Editing a minibinder against an electron transfer flavoprotein subunit

The target is an electron transfer flavoprotein subunit alpha/FixB family protein from Pseudomonadota.

Target sequence: MTDRKNILMVAAEKQAEALRMASGLTLLDDAVRIVAWGKLPDEPAVAEQMEALAFAEVPLDELEASSSGMGVLARQIIDNDVVFIV

Starting binder sequence: SVLKKKDFILVTPKRDEKTGNFYALVELYPKGSSTPSKEIIVDLGPDLSMDEDLIATVEYLEEN

A model of the two together, with the target as the first chain:
Amino acid sequence: MTDRKNILMVAAEKQAEALRMASGLTLLDDAVRIVAWGKLPDEPAVAEQMEALAFAEVPLDELEASSSGMGVLARQIIDNDVVFIV
Amino acid sequence: SVLKKKDFILVTPKRDEKTGNFYALVELYPKGSSTPSKEIIVDLGPDLSMDEDLIATVEYLEEN
């Protein structure tokens, strides 16, 4: 048993890349979850990554790019040990 | 964990043990760099009431 980090990946601009990075992070002993800032685009590359992440049981939430989503995002950021925004 | 050389913002939330206040270190990592080009400390207070300041800082760094 080792000290695990809670990692939040925020998919903001490069959504497929953010999801791919999150998938790579699951190979480590850290806990990974994902927040999409806004609606994820309906693209094959994103869909492929979402299927892989769902199989790996990585939580993913889509947040509105609005003031209400902003508050939720800030809470998610604070609740994790390390946050990547891509 | 090691992320590949991509532009990203790294946020490290912290709590000051003496005051109980939350704060966050916000760092911009340019592509190809292992050191941040910008660092900003955002005070968040004891109850996270300044969470909008954190988001505004991230948006500022993404735009500049």

Every structure and binding effect described here is a computational prediction, not a measurement.

Design 1. Determine whether binding rises after the binder edits D7N, I9T and E62K.

Result: No, predicted binding falls, so the starting design stays. In its first strand, D7 grazes target K14 and I9 pairs backbones with target I85, while its helix puts E62 near the like-charged target E13. The variant cannot be placed reliably, leaving the cause unclear.

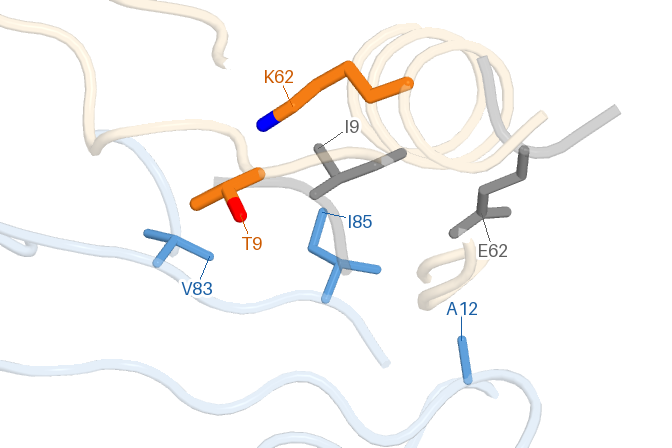
I9T and E62K on the earlier pose near target A12, V83 and I85, with old side chains gray, new ones orange and target residues blue. Only one of the repeated predictions is pictured each time, with dashes for its possible hydrogen bonds; some don't hold up in repeat predictions, and the text doesn't count them.

Design 2. Would dropping the combination D7G, I9V and L10F mean missing a better binder?

Result: No, drop it; predicted binding declines. All three edits lie in the binder's first strand, where L10 rests against target F84. Glycine may loosen that strand, but there is no dependable pose to check this against.

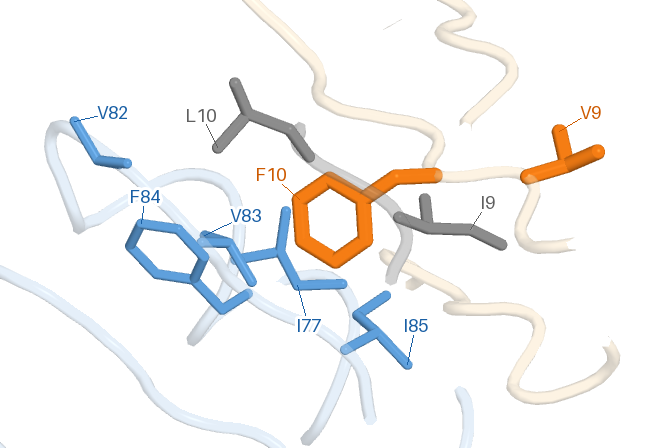
I9V and L10F on the earlier pose, near target V83, F84 and I85.

Design 3. Predict the consequence of F8T, V11L and P13V for target engagement.

Result: Engagement is predicted to weaken. In the starting strand, binder F8, V11 and P13 meet target F84, I85 and I78, respectively. Losing the aromatic ring could matter, though the variant's placement is too uncertain to tell.

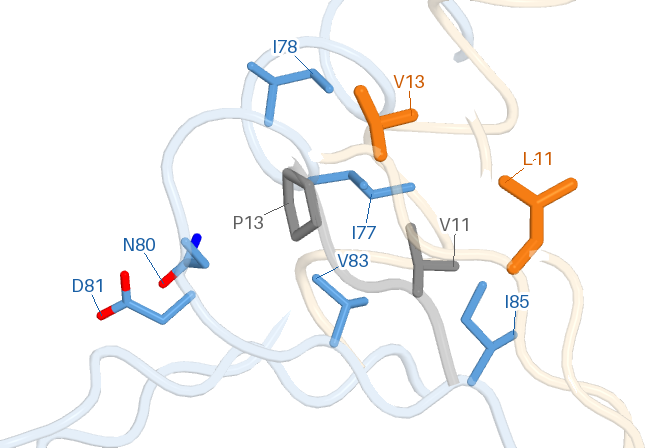
V11L and P13V on the earlier pose, near target I77, I78 and I85.

Design 4. What do L3E, V11I and E62L do to the binder's affinity?

Result: They raise predicted affinity greatly, making this the best design so far. Binder I11 keeps the backbone hydrogen bond to target V83 and reaches target I77 as well as I85. In the helix, L62 replaces a likely repulsion from target E13 with packing against target W37. These hydrophobic gains plausibly outweigh the losses, which include binder L3's contacts with target L25 and F84. All three edits carry forward.

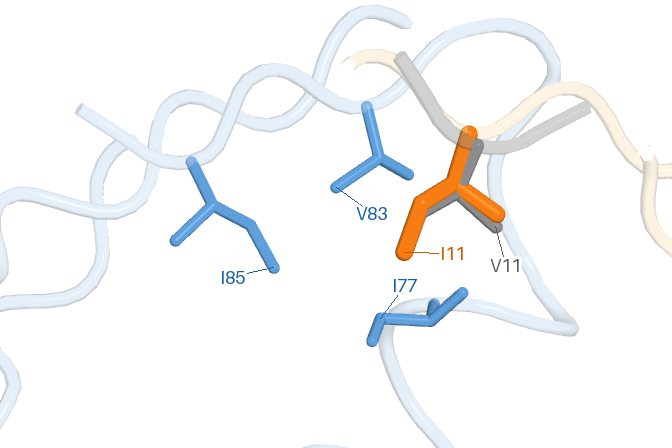
V11I beside target I77, V83 and I85.

Design 5. What consequence do K6R and I9L have for binding?

Result: Modelled binding becomes weaker. Binder loop residue 6, which only brushed target K14, now hydrogen-bonds to it and forms a salt bridge with target E13. Binder L9 preserves the contacts with target I85, while D7 loses its hydrogen bond to target K14. These mixed changes do not clearly explain the decline.

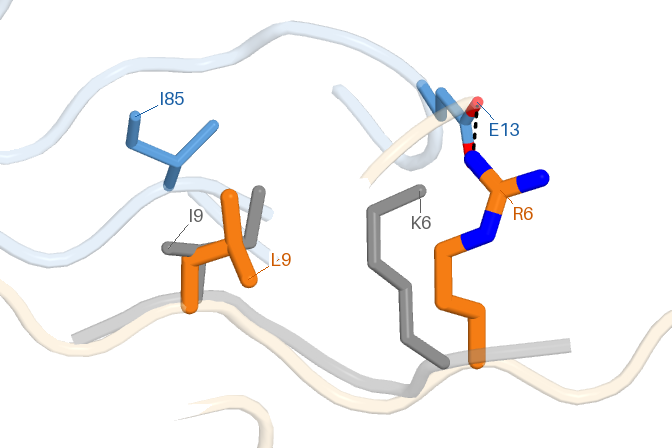
I9L and K6R with target E13 and I85.

Design 6. Determine whether binding rises after L10A and L48V.

Result: No, it is predicted to fall. Binder strand residue 10 still touches target F84, and loop residue 48 still touches target I78. Both side chains are smaller, however, and probably bury less hydrophobic surface.

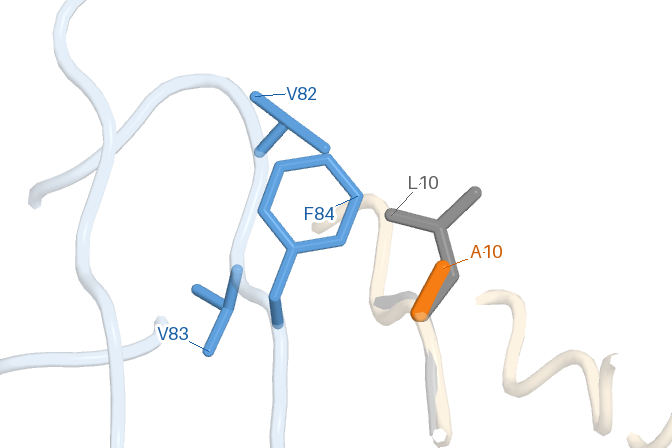
L10A beside target V82, V83 and F84.

Design 7. Would dropping I11V from the panel mean missing a better binder?

Result: No, drop it; computed binding declines. Valine retains the backbone bond to target V83 and the contact with target I77, but no longer reaches target I85. This lone reversal indicates that isoleucine contributes to the gain in design 4.

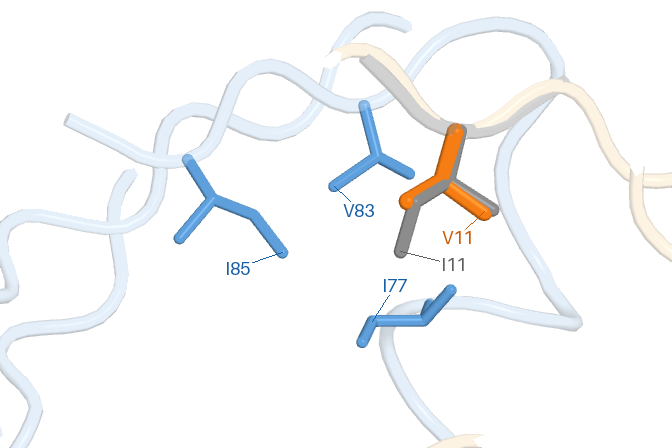
I11V beside target I77, V83 and I85.

Design 8. Predict the consequence of P13R for target engagement.

Result: Stronger engagement is predicted, and this becomes the best design so far. Proline only skims the end of the target's helix and the following loop. Arginine hydrogen-bonds to the backbone of target I78 and N80 and forms a salt bridge with target D81. It also pairs backbones with D81, plausibly helped by the amide hydrogen that proline lacks.

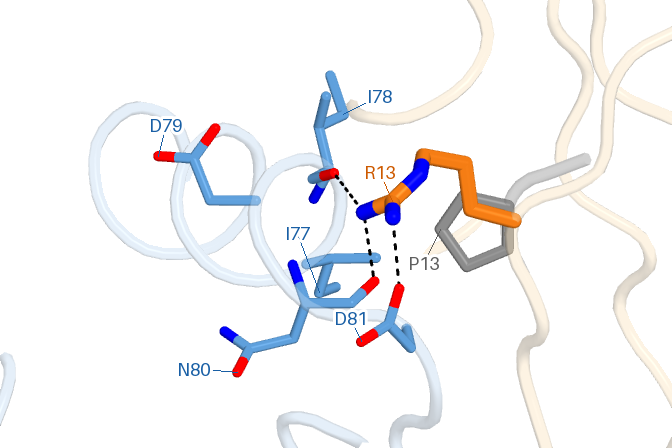
P13R beside target I78, N80 and D81.

Design 9. What do K5Y, R13L and L62F do to the binder's affinity?

Result: They lower predicted affinity. Binder L13 keeps the backbone pairing with target D81 but gives up arginine's salt bridge and side-chain hydrogen bonds. Binder F62 extends beyond target W37 to M70, L73 and I85, apparently without compensating. Binder loop position 5 makes no lasting contact either way.

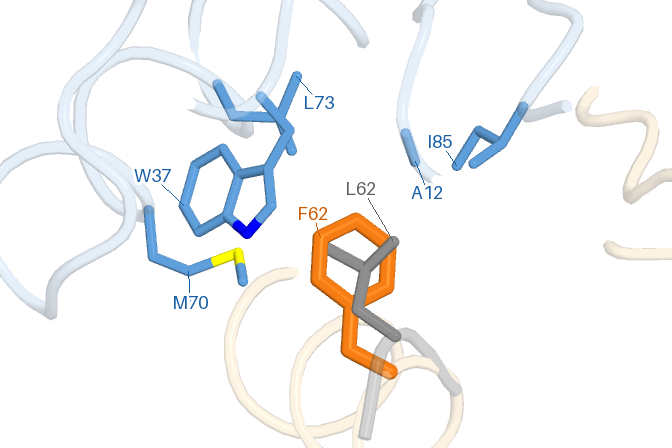
L62F among target W37, M70, L73 and I85.

Design 10. What consequence does R13A have for binding?

Result: Predicted binding becomes much weaker. Alanine merely grazes target D81, and the bonds to target I78, N80 and D81 disappear. Made alone, this edit points to arginine's polar network as a major support of the interface.

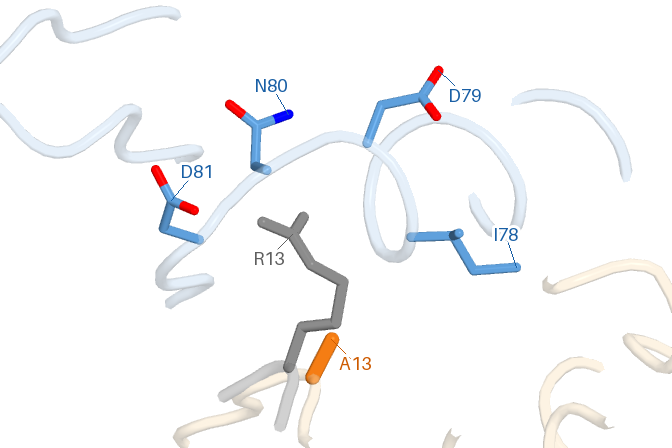
R13A beside target I78, N80 and D81.

Design 11. Determine whether binding rises after F8N and I11E.

Result: No, modelled binding falls sharply. Binder position 8 leaves target F84 and V86, position 11 leaves target I77 and V83, and the binder adopts another pose. Polar and charged side chains probably suit this hydrophobic surface poorly, since burying them strips away water.

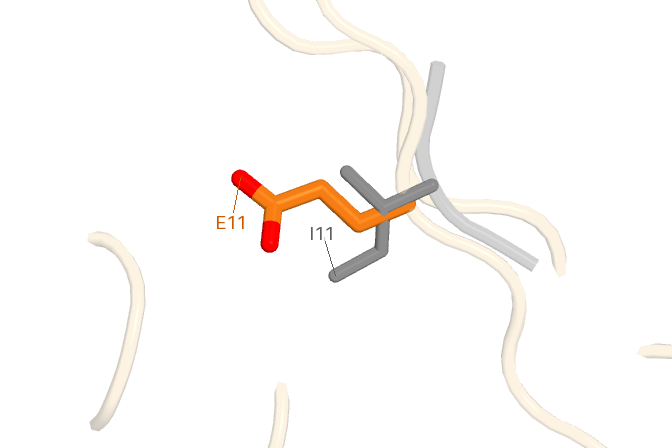
I11E, with the old binder laid onto the new pose.

Design 12. Would dropping the combination R13F, D51E and E52K mean missing a better binder?

Result: No, drop it; predicted binding declines steeply. Binder F13 lies against target I77, I78 and D81 but cannot reproduce arginine's polar bonds. Binder loop residue 51 trades its salt bridge with target R75 for contact with target I78, and helix residue 52 stays uninvolved. The lost charge pairing is a likely cause.

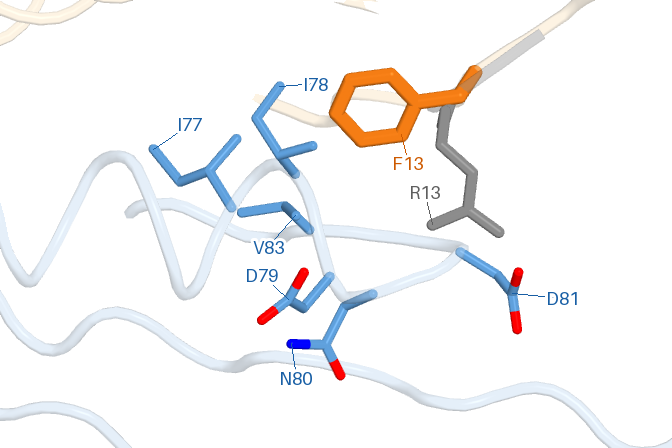
R13F beside target I77, I78 and D81.

Design 13. Predict the consequence of I11V for target engagement, now that the binder carries R13.

Result: Weaker engagement is expected. Here isoleucine and valine both touch target I77 and pair backbones with target V83, so the contacts do not explain the difference. The preference for isoleucine seems to involve more than reaching target I85.

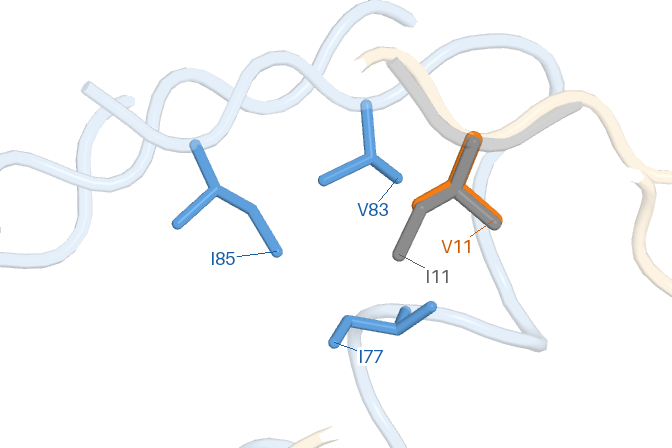
I11V with target I77, V83 and I85.

Design 14. What do K6V and V58L do to the binder's affinity?

Result: They raise computed affinity, and both edits join the best design so far. Binder helix residue 58 already meets target M70 and I77, and the longer leucine adds target L73 and A74. Binder residue 6 only brushes target K14 before and after. Fuller packing between the helices is the likelier explanation, although neither edit is tested alone.

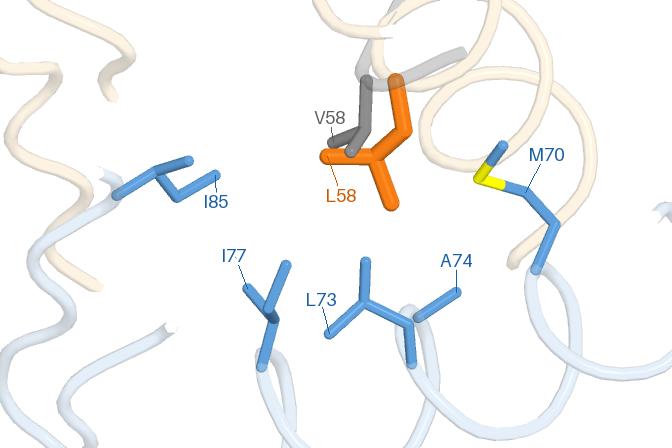
V58L among target M70, L73, A74 and I77.

Design 15. What consequence does K4S have for binding?

Result: Essentially none; predicted binding is about the same, and the edit is not kept. Neither lysine nor serine at this binder loop position holds a stable contact with the target.

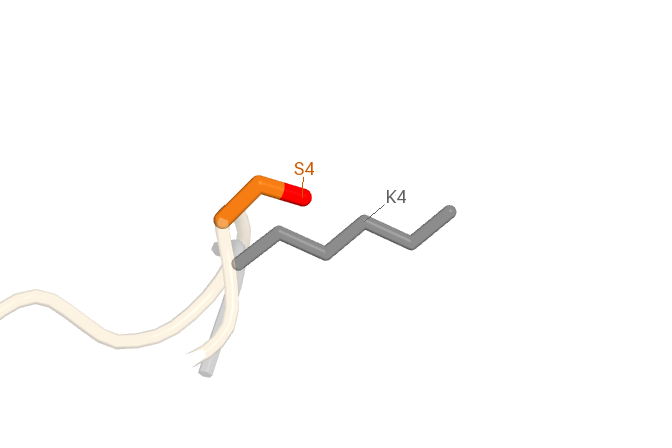
K4S, with no target residue close enough to draw.

Design 16. Determine whether binding rises after V2Y and L44F.

Result: No, predicted binding falls. Binder loop residue 2 loses its backbone hydrogen bond to target E13. In the binder's third strand, L44 sits against target I78, whereas phenylalanine hardly meets it, perhaps because the rigid ring fits less well. Binder D51 also loses its salt bridge with target R75.

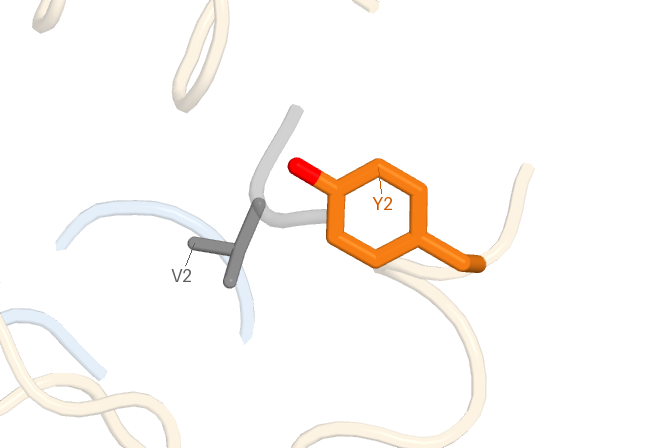
V2Y, with the old binder laid onto the new pose.

Design 17. Would dropping the combination D7E, I55V and E63L mean missing a better binder?

Result: No, drop it; modelled binding declines greatly. Binder residue 7 loses its hydrogen bond and salt bridge to target K14. In the binder's helix, residue 55 leaves target G71 and A74, and residue 63 loses a glancing contact with target M70. Side-chain length may matter even where the chemistry is conserved, though the edits' shares are unknown.

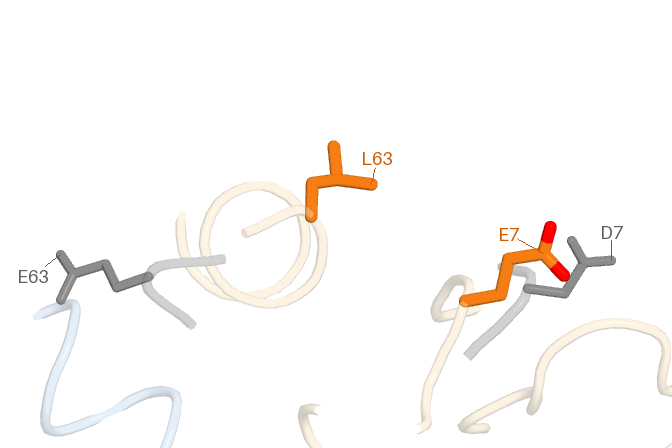
D7E and E63L, with the old binder laid onto the new pose.

Design 18. Predict the consequence of I9V and I11Y for target engagement.

Result: Much weaker engagement is predicted. Both binder positions keep their contacts, and Y11 adds packing against target V83. However, binder R13 loses its bond to target N80, and binder D51 its salt bridge with target R75. The bulky tyrosine may shift the interface enough to disturb them.

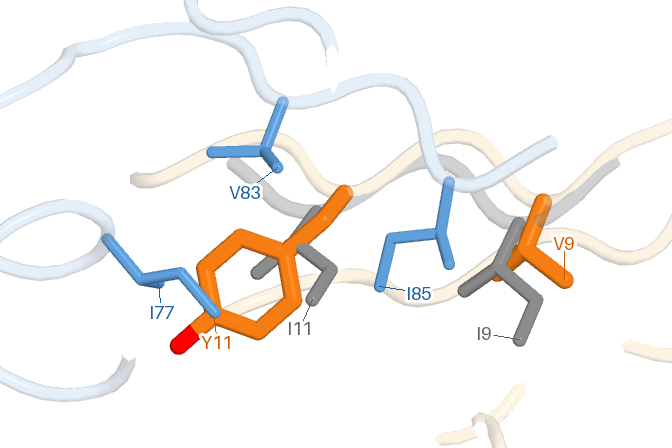
I11Y and I9V beside target I77, V83 and I85.

Design 19. What do F8Y, R13K and L48M do to the binder's affinity?

Result: Nothing meaningful; predicted affinity holds steady, and the edits are not kept. Binder Y8 still meets target F84, and M48 preserves the contacts with target R75 and I78. Binder K13 lacks the salt bridge to target D81 but hydrogen-bonds to the backbone of target I77 and N80, suggesting that another long, positive donor can serve here.

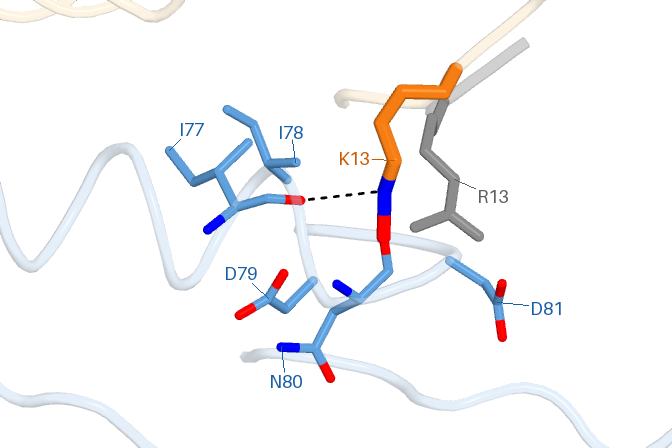
R13K beside target I77, I78, N80 and D81.

The best design overall is design 14, which carries L3E, K6V, V11I, P13R, V58L and E62L and is predicted to bind far better than the start.

Final sequence: SVEKKVDFILITRKRDEKTGNFYALVELYPKGSSTPSKEIIVDLGPDLSMDEDLIATLEYLLEN

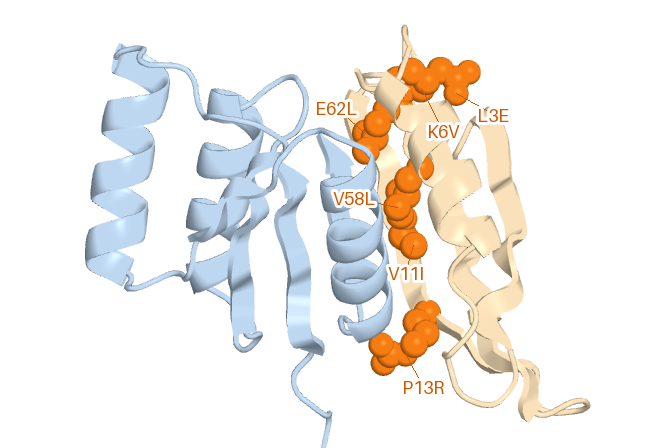
The final complex, with the target pale blue, the binder pale orange and side chains that differ from the start as orange spheres.

The predictions favor a binder whose first strand pairs with the backbone of target I85 and V83 through positions 9 and 11. They prefer isoleucine to valine at binder position 11, with an aromatic residue at 8 and leucine at 10 covering target F84. At binder position 13 they favor arginine, or possibly lysine, to donate hydrogen bonds where the target's helix ends beside its acidic D81. Positions 11 and 13 have the firmest evidence, because single edits test them.

From the grouped edits, the predictions also favor a hydrophobic helix face, with binder L54, I55 and L58 against the target helix from M70 to I78, and binder L62 against target W37. Binder L44 and L48 cover target I78, while binder aspartates 7 and 51 pair with target K14 and R75. The changes to avoid are nonpolar residues at binder position 13 and, less certainly, small polar residues at 8, charge or a bulky ring at 11, and smaller side chains at 10, 48 or 55.